# Shaping a minibinder for a DUF4124 protein

The target is a DUF4124 domain-containing protein from Bacteroidota, and the sequence used here may be just one domain of it.

Target sequence: MKTKTKIWIIVVLSTIAISNLPPINYFLQESYSYQNRDGTFSYTEQPGKGMDYKVGLIRFERFQKLHPEKNHALYRNFTLKPWRFWEWWQMIMHYERFNLPYIHR

Its binding site is mostly helical, with a few loop residues, and combines oily and aromatic surfaces with polar and charged side chains. The binder is a 79-residue minibinder that meets this site with two helices.

Starting binder: SMMRLLLMMAVMSYRTAIFFTRIDIRHNRRMLREARSRSRSREIEARIEENEFRVGAFQRDLAENERELAAVERELAAQ

Structure prediction before any mutation:
Amino acid sequence: MKTKTKIWIIVVLSTIAISNLPPINYFLQESYSYQNRDGTFSYTEQPGKGMDYKVGLIRFERFQKLHPEKNHALYRNFTLKPWRFWEWWQMIMHYERFNLPYIHR
Amino acid sequence: SMMRLLLMMAVMSYRTAIFFTRIDIRHNRRMLREARSRSRSREIEARIEENEFRVGAFQRDLAENERELAAVERELAAQ
Repeated sequence: MKTKTKIWIIVVLSTIAISNLPPINYFLQESYSYQNRDGTFSYTEQPGKGMDYKVGLIRFERFQKLHPEKNHALYRNFTLKPWRFWEWWQMIMHYERFNLPYIHR
Repeated sequence: SMMRLLLMMAVMSYRTAIFFTRIDIRHNRRMLREARSRSRSREIEARIEENEFRVGAFQRDLAENERELAAVERELAAQ
């Protein structure tokens, strides 16, 4: 393998790796939104991103207790964008938010 | 080990989020002192309350991940 090709591979892999590291990835990640079927509950992540998903789950559990007659399912209202390599770590480690069923807003 | 790496990244993610959320709280408290209307003050107070709730949740998750990381590091040191 030529030296220039090896250097290029290292640069590409380093960029992907660095973009997924905690202090840097905090600023690169999208804030996603979630809702129940009829929209009576909705939650948008703040800069905490995937960590805010867990905060959103706490609030949804409270909503369910106060409104037991409402739908118990949580939906994502965003599409998946697998080409966003800076979000690949989050897609693996916090896959729960990306595996939610999709609903149009 | 893979587990150690995962826990270190989780710990650093929570530390990052707590750090910047606390900065937002301090900024919002400065803005609250300068607020000129009751409506604006209530809006800012709601932001502070939400962010303090988030910090509390992040701190609990951070503590759990730090305990797990310490346990993994003790096990590795015993090998």

At the outset, the binder's first helix lies along target residues Leu21, Pro22, Pro23, Tyr26, Phe27, Met51 and Trp89. Its second helix reaches Gln46, Met51, Val55 and Ile58 and forms salt bridges with Asp52 and Arg59.

All structures and outcomes here are computed, not measured, so real binding may differ. Each variant makes one replacement in the current lead, the best design so far, and is compared with it.

## 1. Ala71→Glu

Is it true that Ala71→Glu changes binding very little? It is, according to the prediction. Binder position 71, on the second helix, has no steady contact with the target as either alanine or glutamate. Some contacts rearrange elsewhere, including the loss of one between binder Phe53 and target Arg59, with no apparent net effect. The starting design remains the current lead.

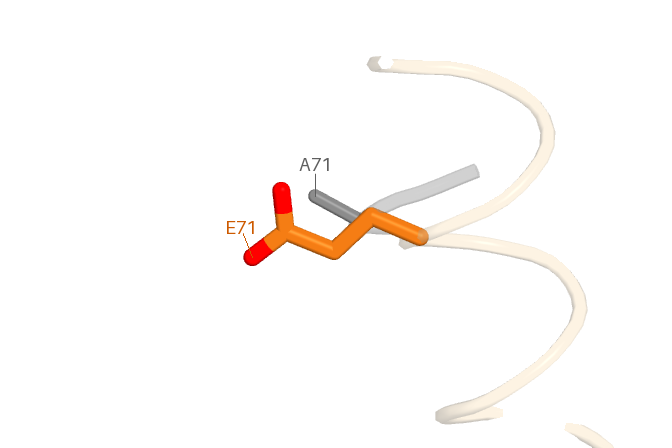
Ala71→Glu, with the old side chain gray and the new one orange; target residues are blue in these close-ups, but none is near enough to appear here. The close-ups each come from a single predicted structure, whose polar contacts are dashed; only those that persist from model to model count as bonds in the text.

## 2. Met12→Val

Does Met12→Val affect how the binder holds the target? In the model, it doesn't appear to. On the first helix, methionine rests against target Pro22, and the shorter, branched valine still reaches that ring. Methionine's extra length seems unnecessary, but with no advantage the replacement is not kept.

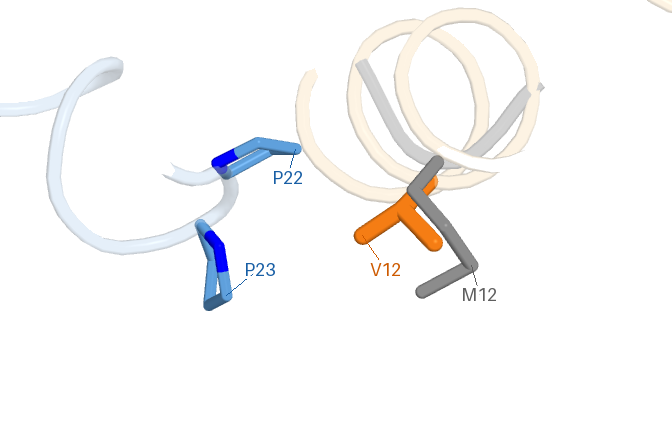
Met12→Val beside target Pro22 and Pro23.

## 3. Thr21→Arg

Does Thr21→Arg give a stronger binder, a weaker one, or no change? A much weaker one is predicted, and it is dropped. Threonine, on the first helix, only grazes target Tyr26. Arginine hydrogen-bonds to that tyrosine and leans on target Pro47, while binder Arg54 shifts its contacts and binder Phe53 loses target Arg59. These changes do not readily explain so large a decline, though a long, charged side chain may be hard to accommodate here.

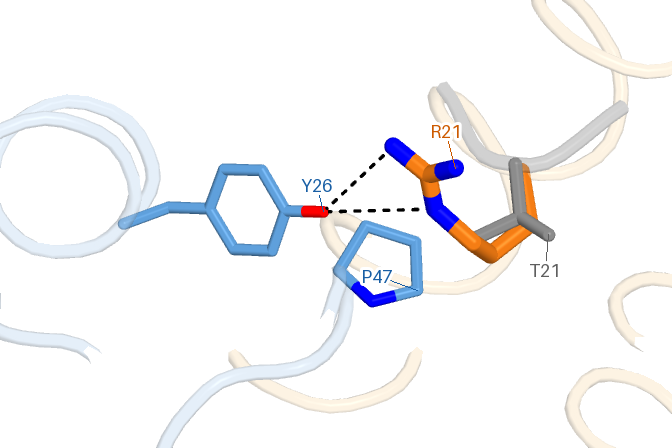
Thr21→Arg with target Tyr26 and Pro47.

## 4. Thr21→Gly

Would you be right to expect little change from Thr21→Gly? The prediction says you would. The faint contact with target Tyr26 gives way to an equally faint one with Pro47. Binder Ala17 loses target Met51, while binder Arg54 gains hydrogen bonds. Threonine's side chain evidently contributes little, which suggests that arginine's trouble lay in what it added. The current lead stands.

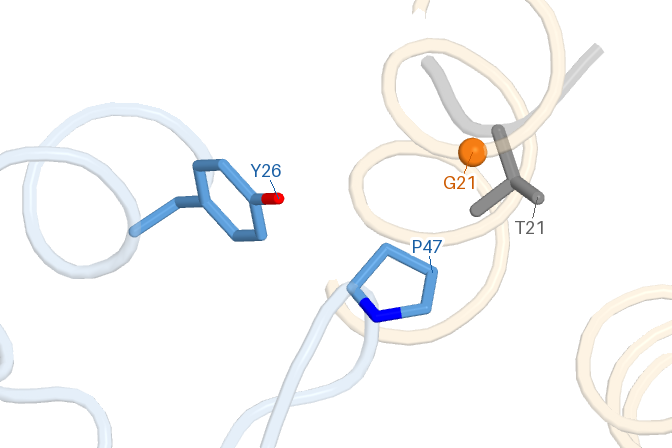
Thr21→Gly near target Tyr26 and Pro47.

## 5. Arg54→Lys

Does Arg54→Lys make a difference to binding? The model shows no real difference. Arginine, on the second helix, lies against target Gln46 and Val55 and forms a salt bridge with Asp52. Lysine preserves that bridge and the Val55 contact, and hydrogen-bonds to target Tyr43 and the Gln46 backbone. Either flexible, positive side chain seems to serve, and arginine stays.

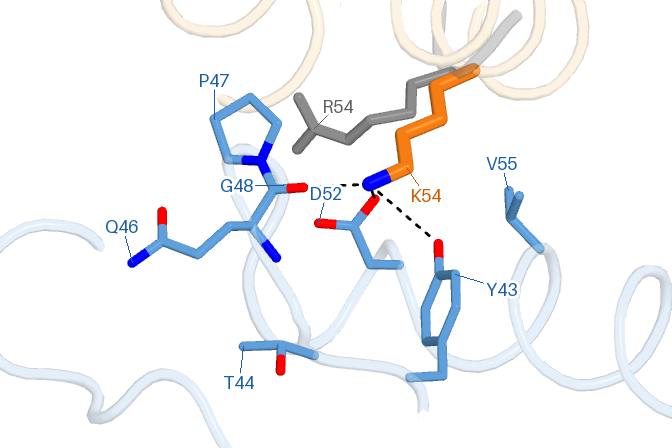
Arg54→Lys among target residues including Tyr43, Gln46, Asp52 and Val55.

## 6. Ala17→Arg

Where does Ala17→Arg belong: stronger, weaker, or unchanged? Weaker, by prediction, so alanine stays. This small first-helix residue sits against target Met51. Arginine gives up that contact to reach target Lys49, hydrogen-bonding to its backbone, and to form a salt bridge with Asp52. The new polar contacts may not repay the cost of fitting a large, charged group where a methyl group sat comfortably.

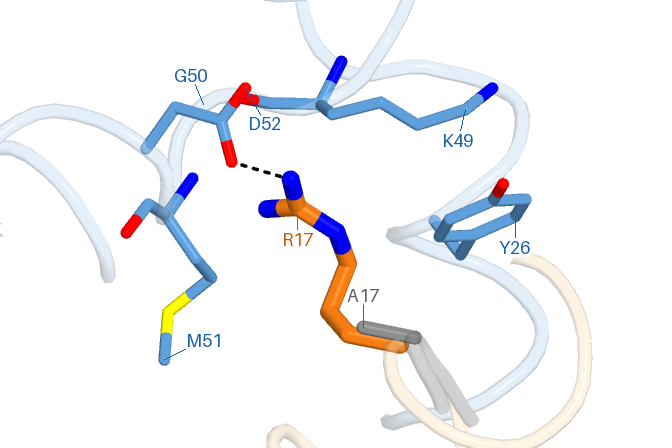
Ala17→Arg with target Tyr26, Lys49, Gly50, Met51 and Asp52.

## 7. Asp61→Glu

Is it fair to say that Asp61→Glu leaves binding much as it was? Yes, as modelled. Aspartate, on the second helix, just brushes target Lys54. Glutamate, one carbon longer, lies against that lysine and forms a salt bridge with it. Ion pairs at an interface's edge often add little because water competes for both partners, which may be the case here. The replacement is not adopted.

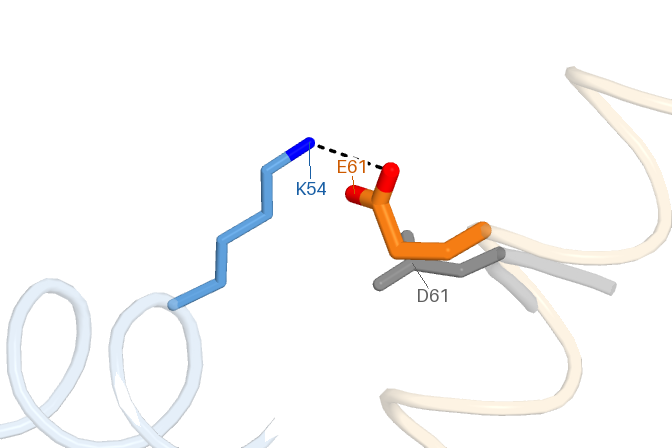
Asp61→Glu beside target Lys54.

## 8. Glu50→Arg

Does Glu50→Arg alter the binder's grip? It seems to: predicted binding weakens. Glutamate, on the second helix, forms a salt bridge with target Arg59. Arginine removes the bridge and puts two positive charges close together, and binder Phe53 also loses contact with Arg59. Exchanging attraction for repulsion is the likely cause, and glutamate is retained.

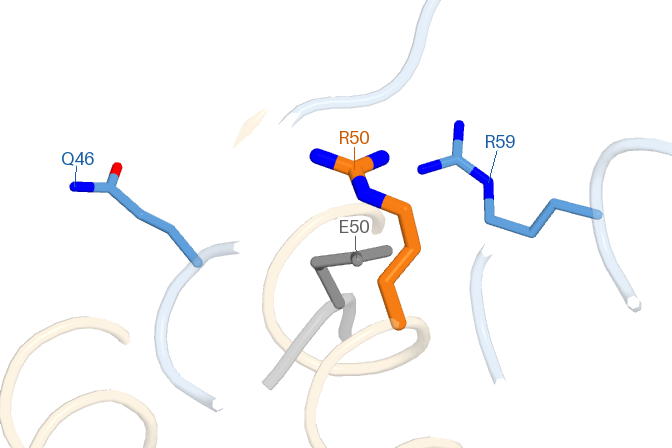
Glu50→Arg with target Gln46 and Arg59.

## 9. Met12→Ile

Is the Met12→Ile variant stronger, weaker, or about the same? Its computed binding is about the same. Isoleucine keeps methionine's contact with target Pro22 and also touches Pro23. That extra hydrophobic contact brings no evident benefit, so the current lead is unchanged.

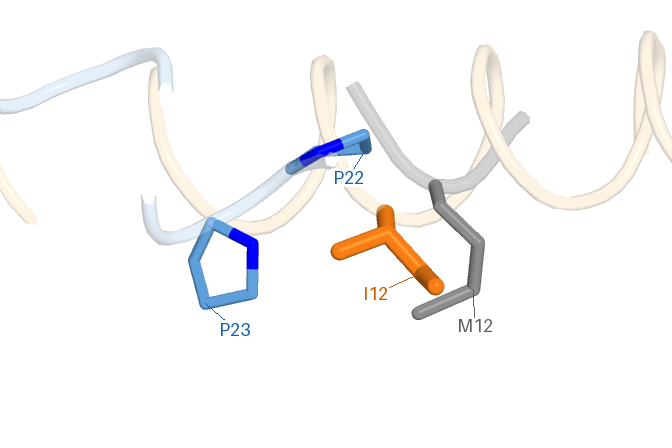
Met12→Ile beside target Pro22 and Pro23.

## 10. Met12→Glu

True or false: does binding stay nearly the same with Met12→Glu? True, in the prediction. Glutamate rests against target Pro22 as methionine does, perhaps using its carbon stem while its charge faces water. With oily and acidic side chains all performing alike, binder position 12 looks permissive. Methionine remains.

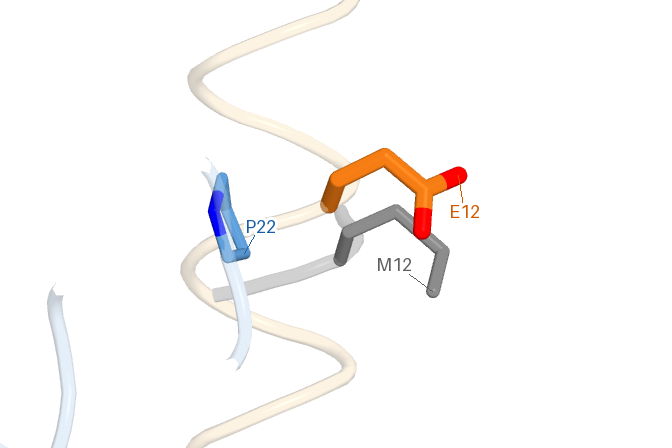
Met12→Glu beside target Pro22.

## 11. Glu50→Lys

Does Glu50→Lys have an effect on binding? It seems to: predicted binding falls sharply, and the variant is discarded. The model cannot place this binder on the target with confidence, so no new contacts can be described. Lysine cannot supply glutamate's salt bridge with target Arg59, and the decline agrees in direction with the earlier charge reversal.

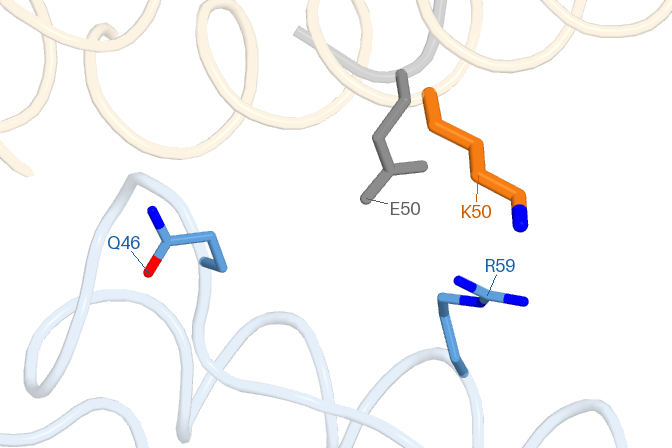
Glu50→Lys with target Gln46 and Arg59.

## 12. Ser13→Asp

Should Ser13→Asp count as stronger, weaker, or no change? Stronger, according to the model. Serine, on the first helix, sits against target Met51. Aspartate keeps that contact and adds hydrogen bonds to target Asn25 and Trp89. The asparagine amide and tryptophan ring NH are both donors, so a short side chain bearing acceptors plausibly suits this spot. This variant becomes the current lead.

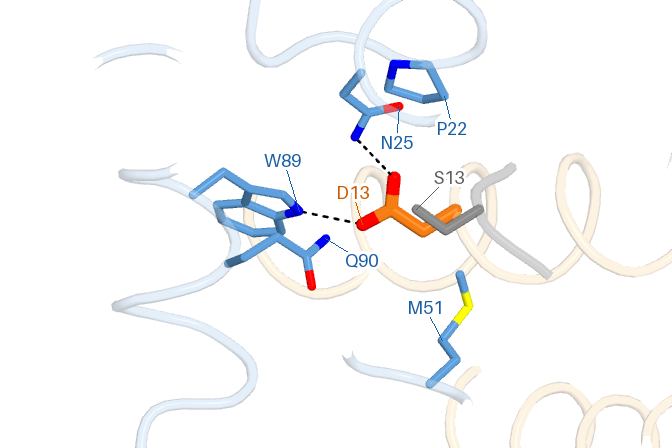
Ser13→Asp with target Pro22, Asn25, Met51, Trp89 and Gln90.

## 13. Arg54→Trp

Is it true that Arg54→Trp hardly changes binding? No, predicted binding deteriorates greatly. Tryptophan still touches target Gln46 and Val55, and it meets and hydrogen-bonds to Tyr43, but arginine's salt bridge with Asp52 is gone. Binder Ala17 also loses target Met51, and binder Phe53 loses Arg59. Since lysine is tolerated, the missing charge, the rigid bulk, or both are probably responsible. The current lead keeps arginine.

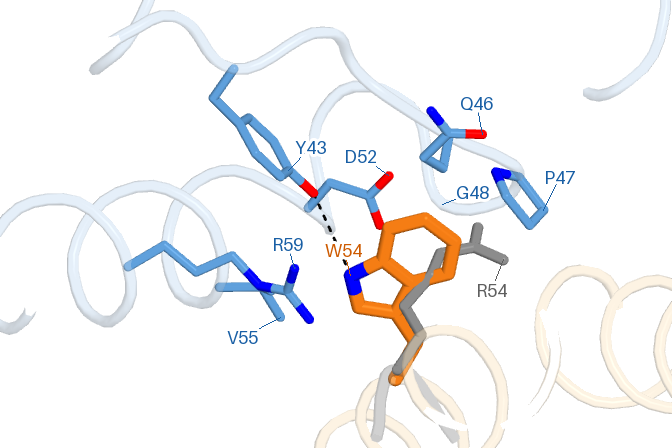
Arg54→Trp among target residues including Tyr43, Gln46, Asp52 and Val55.

## 14. Leu6→Tyr

Does Leu6→Tyr influence binding? It seems to: predicted binding improves. Leucine, early in the first helix, touches only target Trp89. Tyrosine's broad ring spreads across Trp89, Ile92 and Met93, and binder Asp13 gains a hydrogen bond to target Gln90. Fuller coverage of this hydrophobic patch probably helps, and the new bond may contribute. The current lead now carries Leu6→Tyr/Ser13→Asp.

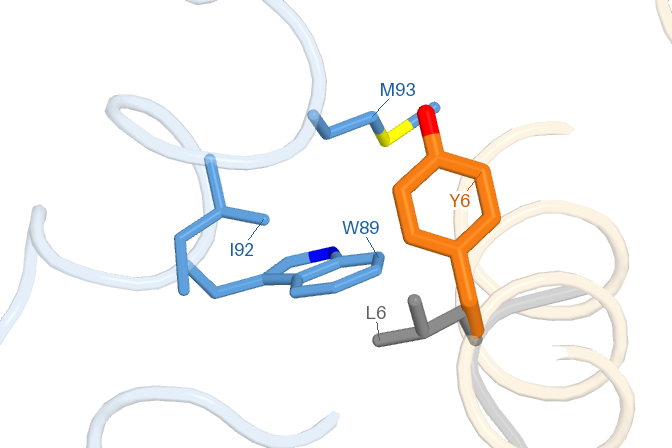
Leu6→Tyr against target Trp89, Ile92 and Met93.

## 15. Glu50→Lys

With Tyr6 and Asp13 now in the binder, does Glu50→Lys make it stronger, weaker, or no different? Weaker, the model says, though less drastically than before. The salt bridge with target Arg59 disappears, and lysine only skims target Gln46. Binder Phe53 moves from target Arg59 to Arg62. The remodelled first helix may cushion the loss, but glutamate is still preferred and stays.

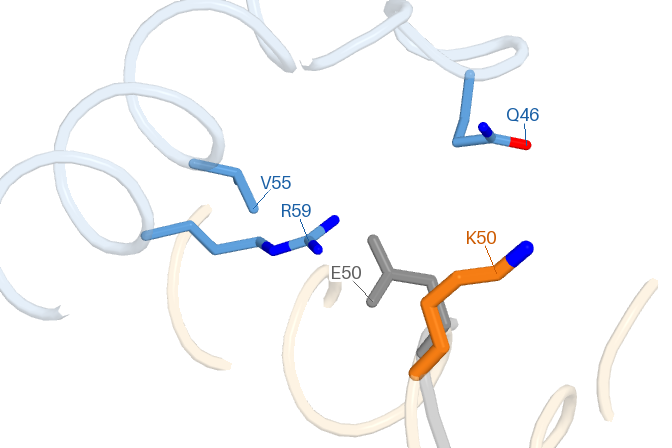
Glu50→Lys with target Gln46, Val55 and Arg59.

## 16. Met9→Gln

Can we say that Met9→Gln makes little difference? We can't, because modelled binding deteriorates. Methionine, on the first helix, nestles against target Leu21 and Trp89. Glutamine keeps Trp89, touches Pro22 and hydrogen-bonds to the backbone of target Asn20, but it loses Leu21. Binder Asp13 also loses its bond to target Gln90. A polar amide seems a poor substitute in this oily setting, so methionine is kept.

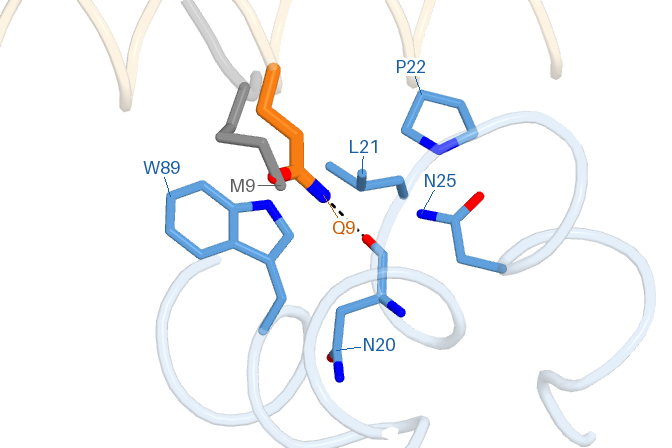
Met9→Gln with target Asn20, Leu21, Pro22, Asn25 and Trp89.

## 17. Asp13→Val

Does Asp13→Val matter to binding? It appears to: predicted binding drops steeply. In the current lead, aspartate hydrogen-bonds to target Asn25, Trp89 and Gln90 while touching Met51 and Met93. With valine, the model finds no reliable arrangement of the complex. Valine cannot accept those bonds, and its branched, oily side chain may crowd polar groups that serine leaves undisturbed. Aspartate stays.

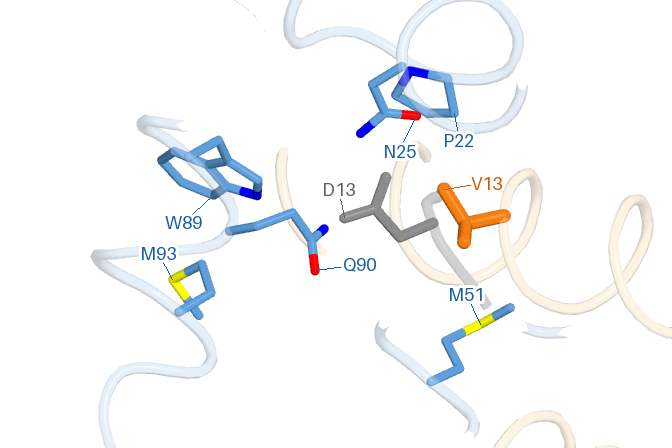
Asp13→Val with target Pro22, Asn25, Met51, Trp89, Gln90 and Met93.

## What this target wants from a binder

The best design overall carries Leu6→Tyr/Ser13→Asp. It is predicted to bind better than the starting design, and its interface is modelled with confidence.

Final binder: SMMRLYLMMAVMDYRTAIFFTRIDIRHNRRMLREARSRSRSREIEARIEENEFRVGAFQRDLAENERELAAVERELAAQ

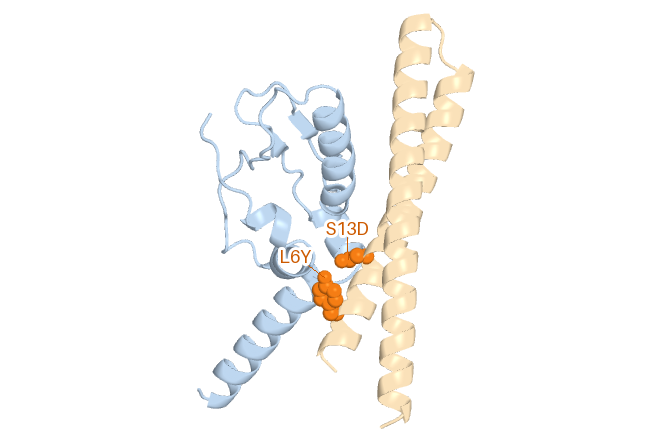
The whole final complex, with the target pale blue, the binder pale orange, and the side chains that differ from the start as orange spheres.

On the binder's first helix, the predictions favor a broad aromatic side chain at position 6, covering target Trp89, Ile92 and Met93, and a hydrophobic one at 9, against Leu21 and Trp89. Position 13 does best with aspartate, a short hydrogen-bond acceptor facing target Asn25, Trp89 and Gln90. Position 17 does better small, next to target Met51.

On the second helix, they favor complementary charges: an acid at binder position 50 for target Arg59, and arginine or lysine at 54 for target Asp52. Binder Ala10, Tyr14, Thr16, Phe20, Phe53 and Phe58 supply further packing, though their preferences are untested. Binder positions 12, 61 and 71 tolerate the replacements tried, without predicted gain.

The choices to avoid in the binder, by these predictions, are a positive charge at 50, tryptophan at 54, valine at 13, glutamine at 9, and arginine at 17 or 21, even where the new side chain brings contacts of its own.